The target is a 4Fe-4S ferredoxin: MSEENEEEDLTRRRLLKLAERQKIKLPRGKVIIIKDRCKGCGFCIEFCPQGVLVQSEEFNALGYHPPKLVEEPPFKVCINCSFCTSICPEFAIFSIPLEEEEEKEYG

The starting binder is a nanobody: QVQLVETGGGLVQPGGSLRLSCTASGFTSSYSTENWVRQAPGKGLEWLSSIIVRRGMILYADSVKGRFTISRDNAKNTLYLQMNSLQPDDTAVYFCAKNDRLYPYYSETYWGQGTQVTVSS

Co-folded model of the target and the binder:
Amino acid sequence: MSEENEEEDLTRRRLLKLAERQKIKLPRGKVIIIKDRCKGCGFCIEFCPQGVLVQSEEFNALGYHPPKLVEEPPFKVCINCSFCTSICPEFAIFSIPLEEEEEKEYG
Amino acid sequence: QVQLVETGGGLVQPGGSLRLSCTASGFTSSYSTENWVRQAPGKGLEWLSSIIVRRGMILYADSVKGRFTISRDNAKNTLYLQMNSLQPDDTAVYFCAKNDRLYPYYSETYWGQGTQVTVSS
């Protein structure tokens, strides 16, 4: 790794740590997952613009691994963009806004 | 290599306008969220706006809604922030940030170096 790449990486780490401590206020969403509709295609995971959906370790009733939400505040959070709603062929996942009181609870 | 470069900052009087640009290179994904964030002197980071190109979705913080406009030129791979009705409390270093999916497994947030905007009479 070149010296220039190391300096850029350190700058990114400092900015991420600062954003983390300052609790940047992105608009928040949450996802609703109807696990037993999921057939494990992975589209929602692959194409989430925020990168906050991953394959879970559980099996649903059909034998597939449904997605789960994994957030890393302050930037890697669900923002209710509804892309997962649009792309799921089984209608097994959709996003809704995170309510103001829920946002306080989540921090 | 992935790179974001902000330009367009400067000194402007209250009520004035500036347009910031952020040119991206080396990214593998066009669907990831692109963001504008600022840091005022002595303060923390404040998210301002996001755009998700393939979703056609644009979001603004309440503090800038109506005054700032995010946009994108896909041919130039350049993100813009048009800032109107600027006031002294808009003085800050402005950063662009983009999530990118590193092929094939994970995403990471990349930041530019920032560009200074100063609003004073």

The target site includes a stretch from Ile45 to Gln55, another from Phe75 to Phe83, and a patch around Ile24. The binder's CDR loops meet the first two, while its framework covers the patch and reaches target Phe75. Numbering is sequential along each chain, not an antibody scheme. All structures and outcomes here are computed predictions, not laboratory measurements.

## Variant 1: T33W and R55Q

Binder Thr33 hydrogen-bonds to target Gln50 and the Pro49 backbone. Binder Arg55 bonds to the target's Cys81 backbone and touches Ser82 and Phe83. Together, T33W and R55Q are expected to lower affinity, so the start remains the running best. No reliable pose emerges, and neither change can be blamed alone.

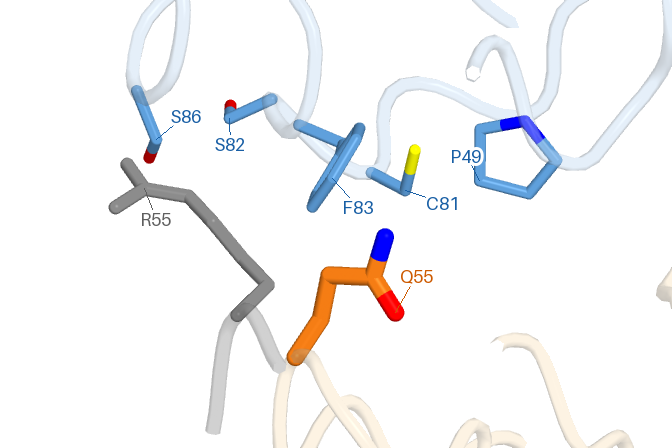
R55Q near target Cys81, Ser82 and Phe83, with the old side chain gray, the new one orange and target residues blue. Throughout, dashed lines are the polar contacts of just the one model drawn; a bond that most other predictions lack is treated as absent in the text.

## Variant 2: M57V

M57V shortens a CDR2 side chain resting on target Cys81. Compared with the running best, the prediction is worse. The binder's placement is uncertain, so contacts cannot explain why.

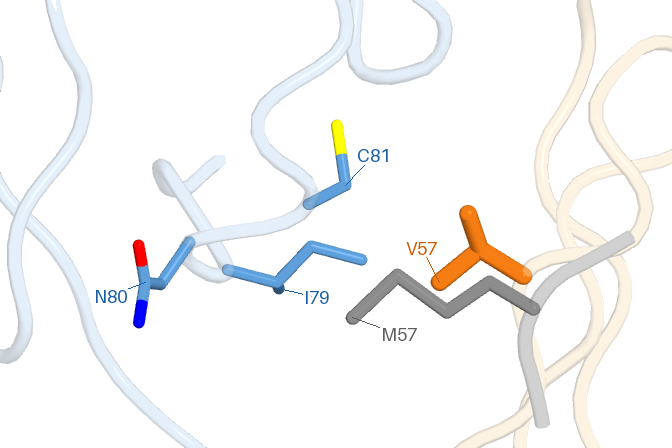
M57V beside target Ile79, Asn80 and Cys81.

## Variant 3: R55I and N99L

Binder Arg55 lies against target Cys81 to Phe83, while Asn99 in CDR3 only grazes target Pro49 and Gln50. When R55I and N99L are introduced, predicted binding improves, and both are carried forward. In a shifted pose, Ile55 meets target Phe83, and Leu99 meets target Gln50, Phe75 and Lys76. Nonpolar side chains probably suit these two aromatic rings, though the credit cannot be divided.

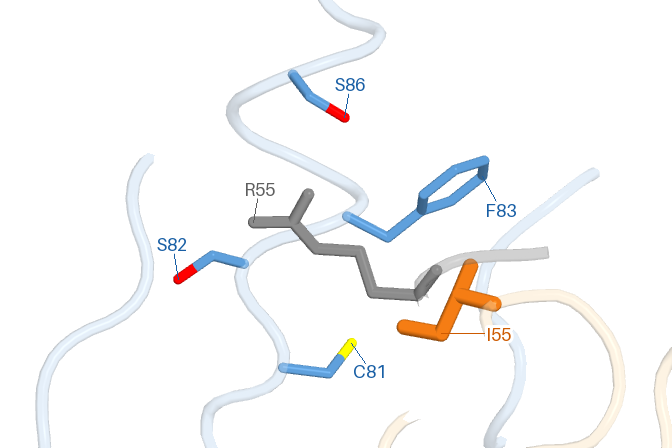
R55I beside target Cys81, Ser82 and Phe83.

## Variant 4: L99E

L99E puts a charge where leucine touches target Gln50, Phe75 and Lys76. It neither helps nor hurts modelled binding appreciably, and leucine stays. The pose shifts, but Glu99 still reaches target Phe75 and Lys76. Its methylene groups may preserve the packing, with the nearby lysine making its charge tolerable.

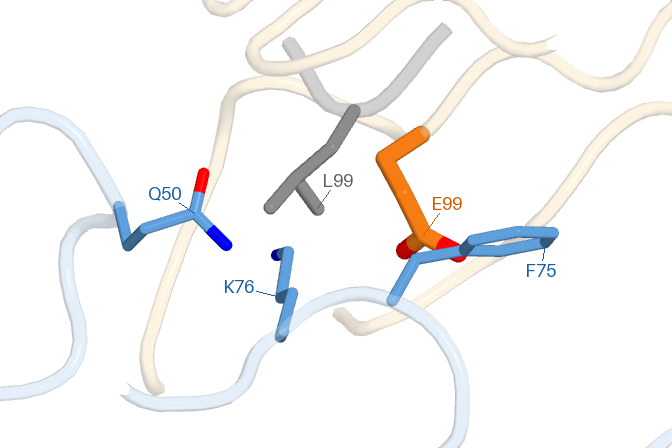
L99E beside target Gln50, Phe75 and Lys76.

## Variant 5: R54I

Arg54 in CDR2 lies against target Phe47 and Phe83. The R54I form is predicted to outperform the running best and replaces it. Ile54 merely brushes target Pro49, so added contact does not explain the gain. Removing a flexible, charged group from a nonpolar surface may be what helps.

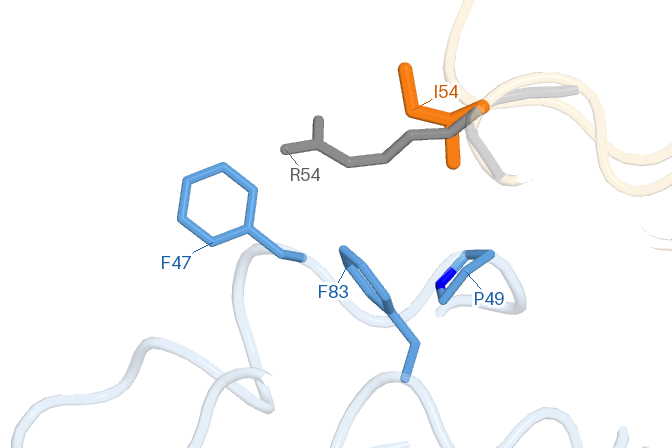
R54I near target Phe47, Pro49 and Phe83.

## Variant 6: T33S

T33S removes a methyl group from the CDR1 residue that hydrogen-bonds to target Gln50. It is expected to lower affinity sharply and is dropped. Serine keeps a hydroxyl yet loses the bond, hardly reaching target Pro49 or Gln50. Threonine's branch probably holds the hydroxyl in position.

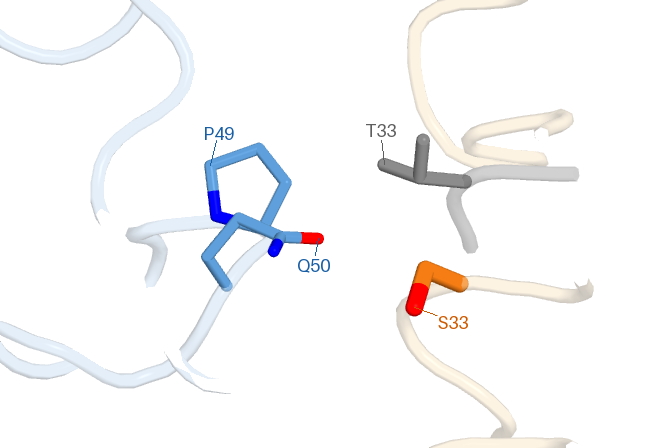
T33S beside target Pro49 and Gln50.

## Variant 7: Y31V and L99I

Binder Tyr31 touches target Phe47 and Pro49 and bonds to the Phe47 backbone, while binder Leu99 spans target Gln50, Phe75 and Lys76. With Y31V and L99I, the prediction is worse, and neither is kept. The pose moves, Val31 retains only its packing on target Phe47, and Ile99 loses target Lys76. Either loss could matter.

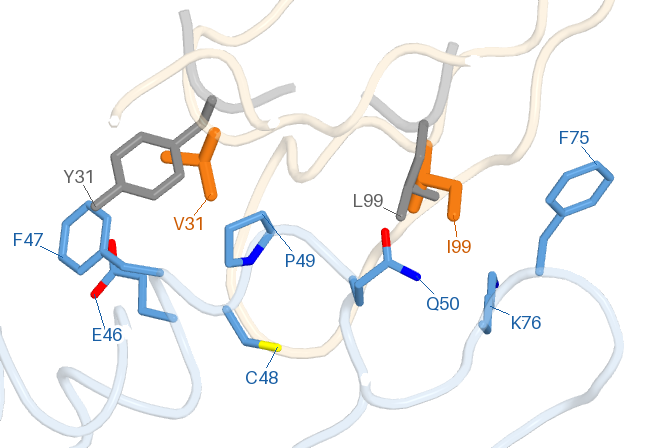
Y31V and L99I with target Phe47, Pro49, Gln50, Phe75 and Lys76.

## Variant 8: I52Y

Ile52 in CDR2 sits against target Pro49 and Ile79. When I52Y is introduced, predicted binding weakens greatly, so isoleucine stays. There is no dependable pose to inspect, but a tyrosine ring may be too large for this space.

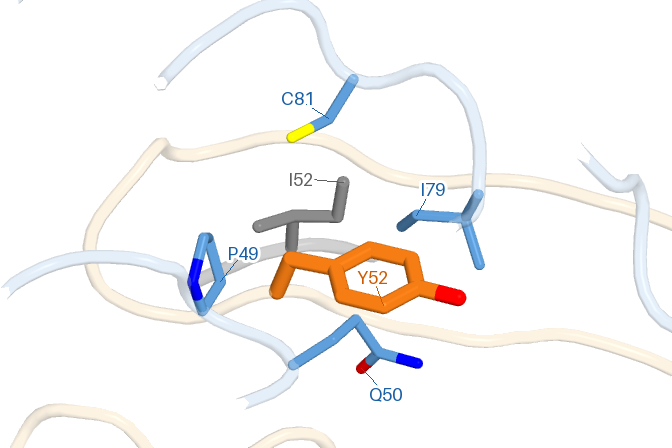
I52Y among target Pro49, Gln50, Ile79 and Cys81.

## Variant 9: I55F and R101E

Binder Ile55 touches target Cys81 and Phe83. Arg101 in CDR3 bonds to the target backbone at Glu46 and Cys48 and touches Pro49 and Gly51. I55F with R101E badly hurts modelled binding and is discarded. No pose can be trusted. Glutamate cannot donate arginine's hydrogen bonds and may repel target Glu46, although the bulkier Phe55 could also contribute.

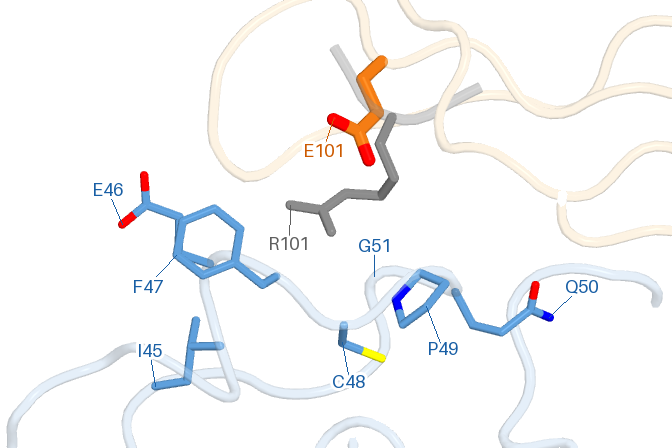
R101E laid onto the earlier design's pose, near target Glu46, Cys48, Pro49 and Gly51.

## Variant 10: L99V and S107Q

Binder Leu99 contacts target Gln50, Phe75 and Lys76, and binder Ser107 skims that lysine. The form with L99V and S107Q is predicted to perform worse than the running best, which stands. Gln107 now rests on target Lys76, but Val99 keeps only target Phe75. Valine may be too short, though its effect is not isolated.

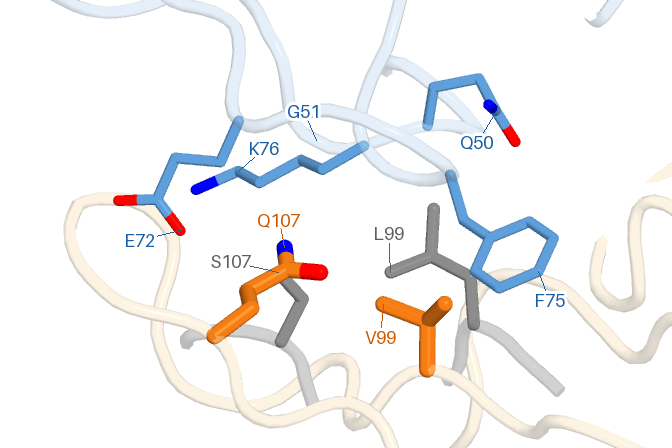
L99V and S107Q near target Gln50, Phe75 and Lys76.

## Variant 11: T33G and S107E

T33G removes the side chain that bonds to target Gln50, and S107E replaces a serine just within reach of target Lys76. The pair is expected to lower affinity severely and is dropped. The binder finds no convincing placement. Losing threonine is a plausible cause given T33S, but the glutamate may share responsibility.

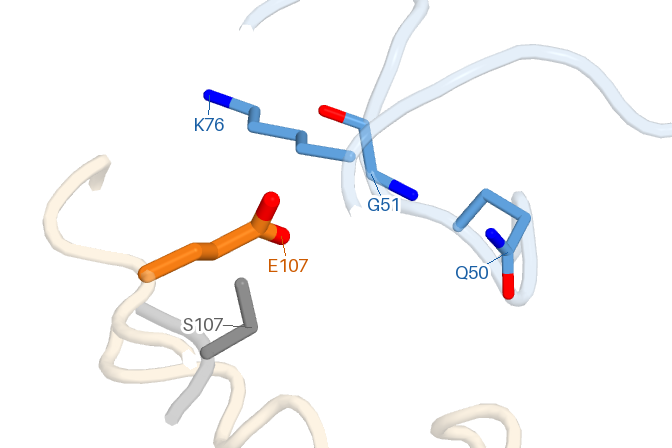
S107E near target Gln50, Gly51 and Lys76.

## Variant 12: N35Y and A97F

N35Y and A97F enlarge two binder residues that touch target Phe75. The prediction is worse than for the running best, so neither stays. Tyr35 trades that contact for target Leu26 and a hydrogen bond to Gln50. Phe97 still meets target Phe75, but binder Val37 loses it, suggesting crowding around the ring.

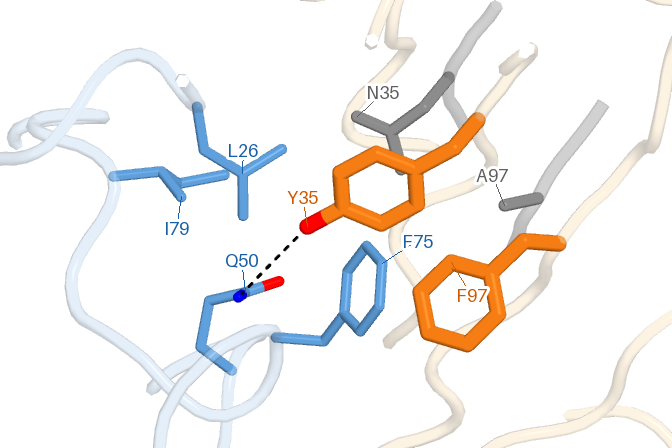
N35Y and A97F with target Leu26, Gln50 and Phe75.

## Variant 13: I55Y and M57Y

Binder Ile55 and Met57 both touch target Cys81, and Ile55 also meets target Phe83. When I55Y and M57Y are introduced, predicted binding weakens, and both are set aside. Tyr55 keeps only target Phe83, while Tyr57 holds target Cys81 and bonds to the Asn80 backbone. The new bond apparently fails to offset the cost of fitting larger rings.

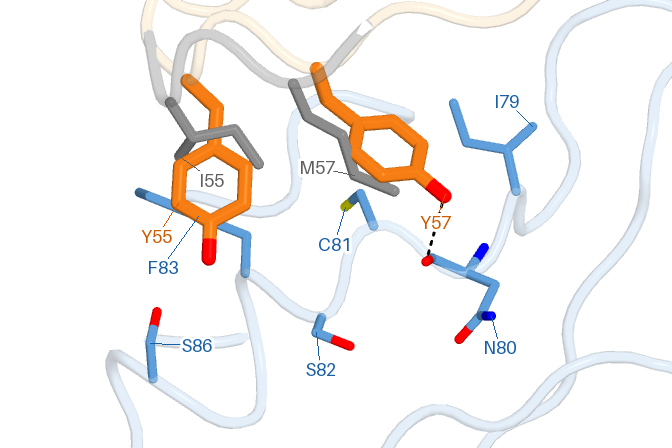
I55Y and M57Y beside target Asn80, Cys81 and Phe83.

## Variant 14: L102Y and Y103S

L102Y and Y103S alter CDR3 residues that make no lasting contact with the target. The pair helps modelled binding and is carried forward. The new residues make no lasting contact either, but their neighbors adjust: binder Pro104 gains target Ile45 and binder Ser107 gains target Lys76, while some other contacts lapse. The benefit is probably indirect, through the shape of the loop.

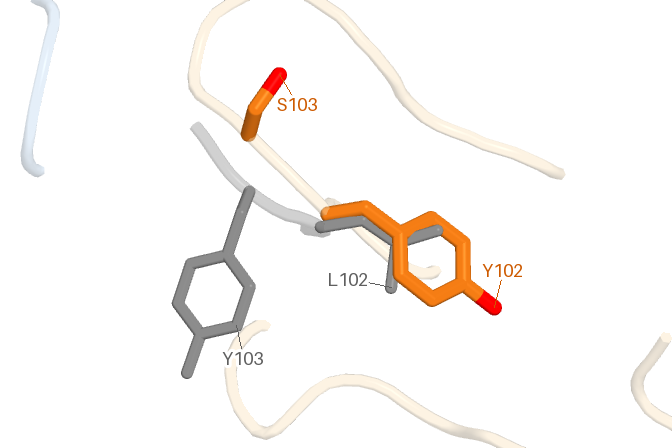
L102Y and Y103S, with no target residue close enough to draw.

## Variant 15: R101W and Y105V

Binder Arg101 now bonds to the target's Glu46 backbone and touches Gly51. Binder Tyr105 lies on target Ile45 and Val54 and bonds to the Gln55 backbone. The form with R101W and Y105V is predicted to perform worse and is not kept. Trp101 bonds to the target's Pro49 backbone and covers Pro49 to Gly51 and Lys76, but Val105 makes only glancing contact. Losing the tyrosine may outweigh what tryptophan adds.

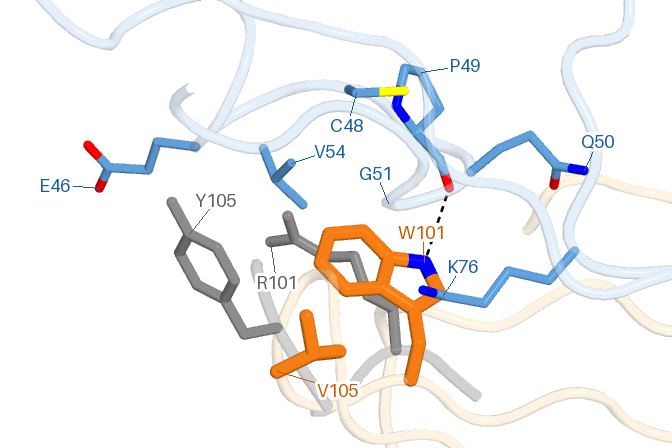
R101W and Y105V near target Glu46, Pro49, Gly51, Val54 and Lys76.

## Variant 16: Y105V

Y105V alone removes the tyrosine that engages target Ile45, Val54 and Gln55. It is expected to lower affinity greatly, so tyrosine stays. Val105 has no stable contact, probably because it lacks both the ring's reach and the hydroxyl. The milder loss in the previous variant suggests that Trp101 partly compensates.

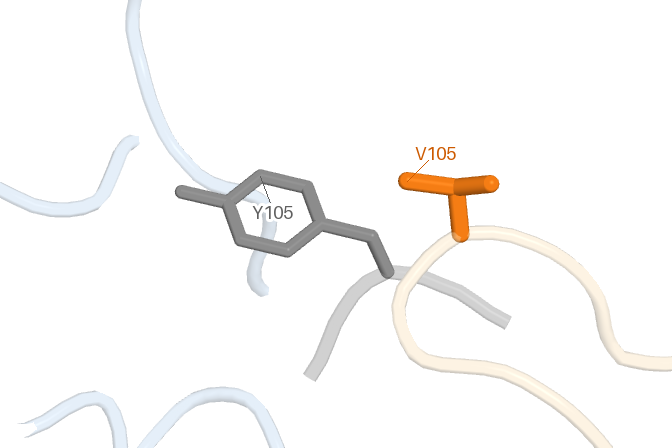
Y105V, with the old binder laid onto the new pose and no target residue close enough to draw.

## What the target wants

The overall best is variant 14, carrying R54I, R55I, N99L, L102Y and Y103S: QVQLVETGGGLVQPGGSLRLSCTASGFTSSYSTENWVRQAPGKGLEWLSSIIVIIGMILYADSVKGRFTISRDNAKNTLYLQMNSLQPDDTAVYFCAKLDRYSPYYSETYWGQGTQVTVSS

It is predicted to bind far better than the start, with a confidently modelled interface.

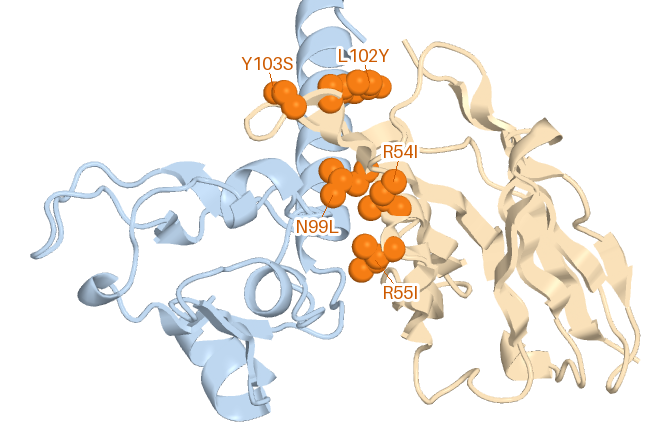
The final complex, with the target pale blue, the binder pale orange and side chains that differ from the start as orange spheres.

The predictions favor aliphatic side chains in CDR2: isoleucines at 52, 54 and 55 and methionine at 57, facing target Pro49, Ile79, Cys81 and Phe83. Single changes argue most strongly for keeping binder Ile52, Thr33 for its bond to target Gln50, and Tyr105 for its reach to target Ile45, Val54 and Gln55. Paired changes give weaker support for binder Tyr31 and Arg101.

Binder position 99 appears to need enough length to meet target Phe75 and Lys76, which leucine and glutamate both supply. Binder Tyr102 and Ser103 are favored as a pair despite lying off the interface. Framework residues Val37, Leu45, Trp47 and Trp111 cover the patch around target Ile24, though none is varied here.

The predictions disfavor trimming binder positions 33, 57 or 105 and placing tyrosine at 52. With less certainty, because the changes come in pairs, they also disfavor aromatic rings at 35, 55, 57 and 97, β-branched residues at 99, and a negative charge at 101.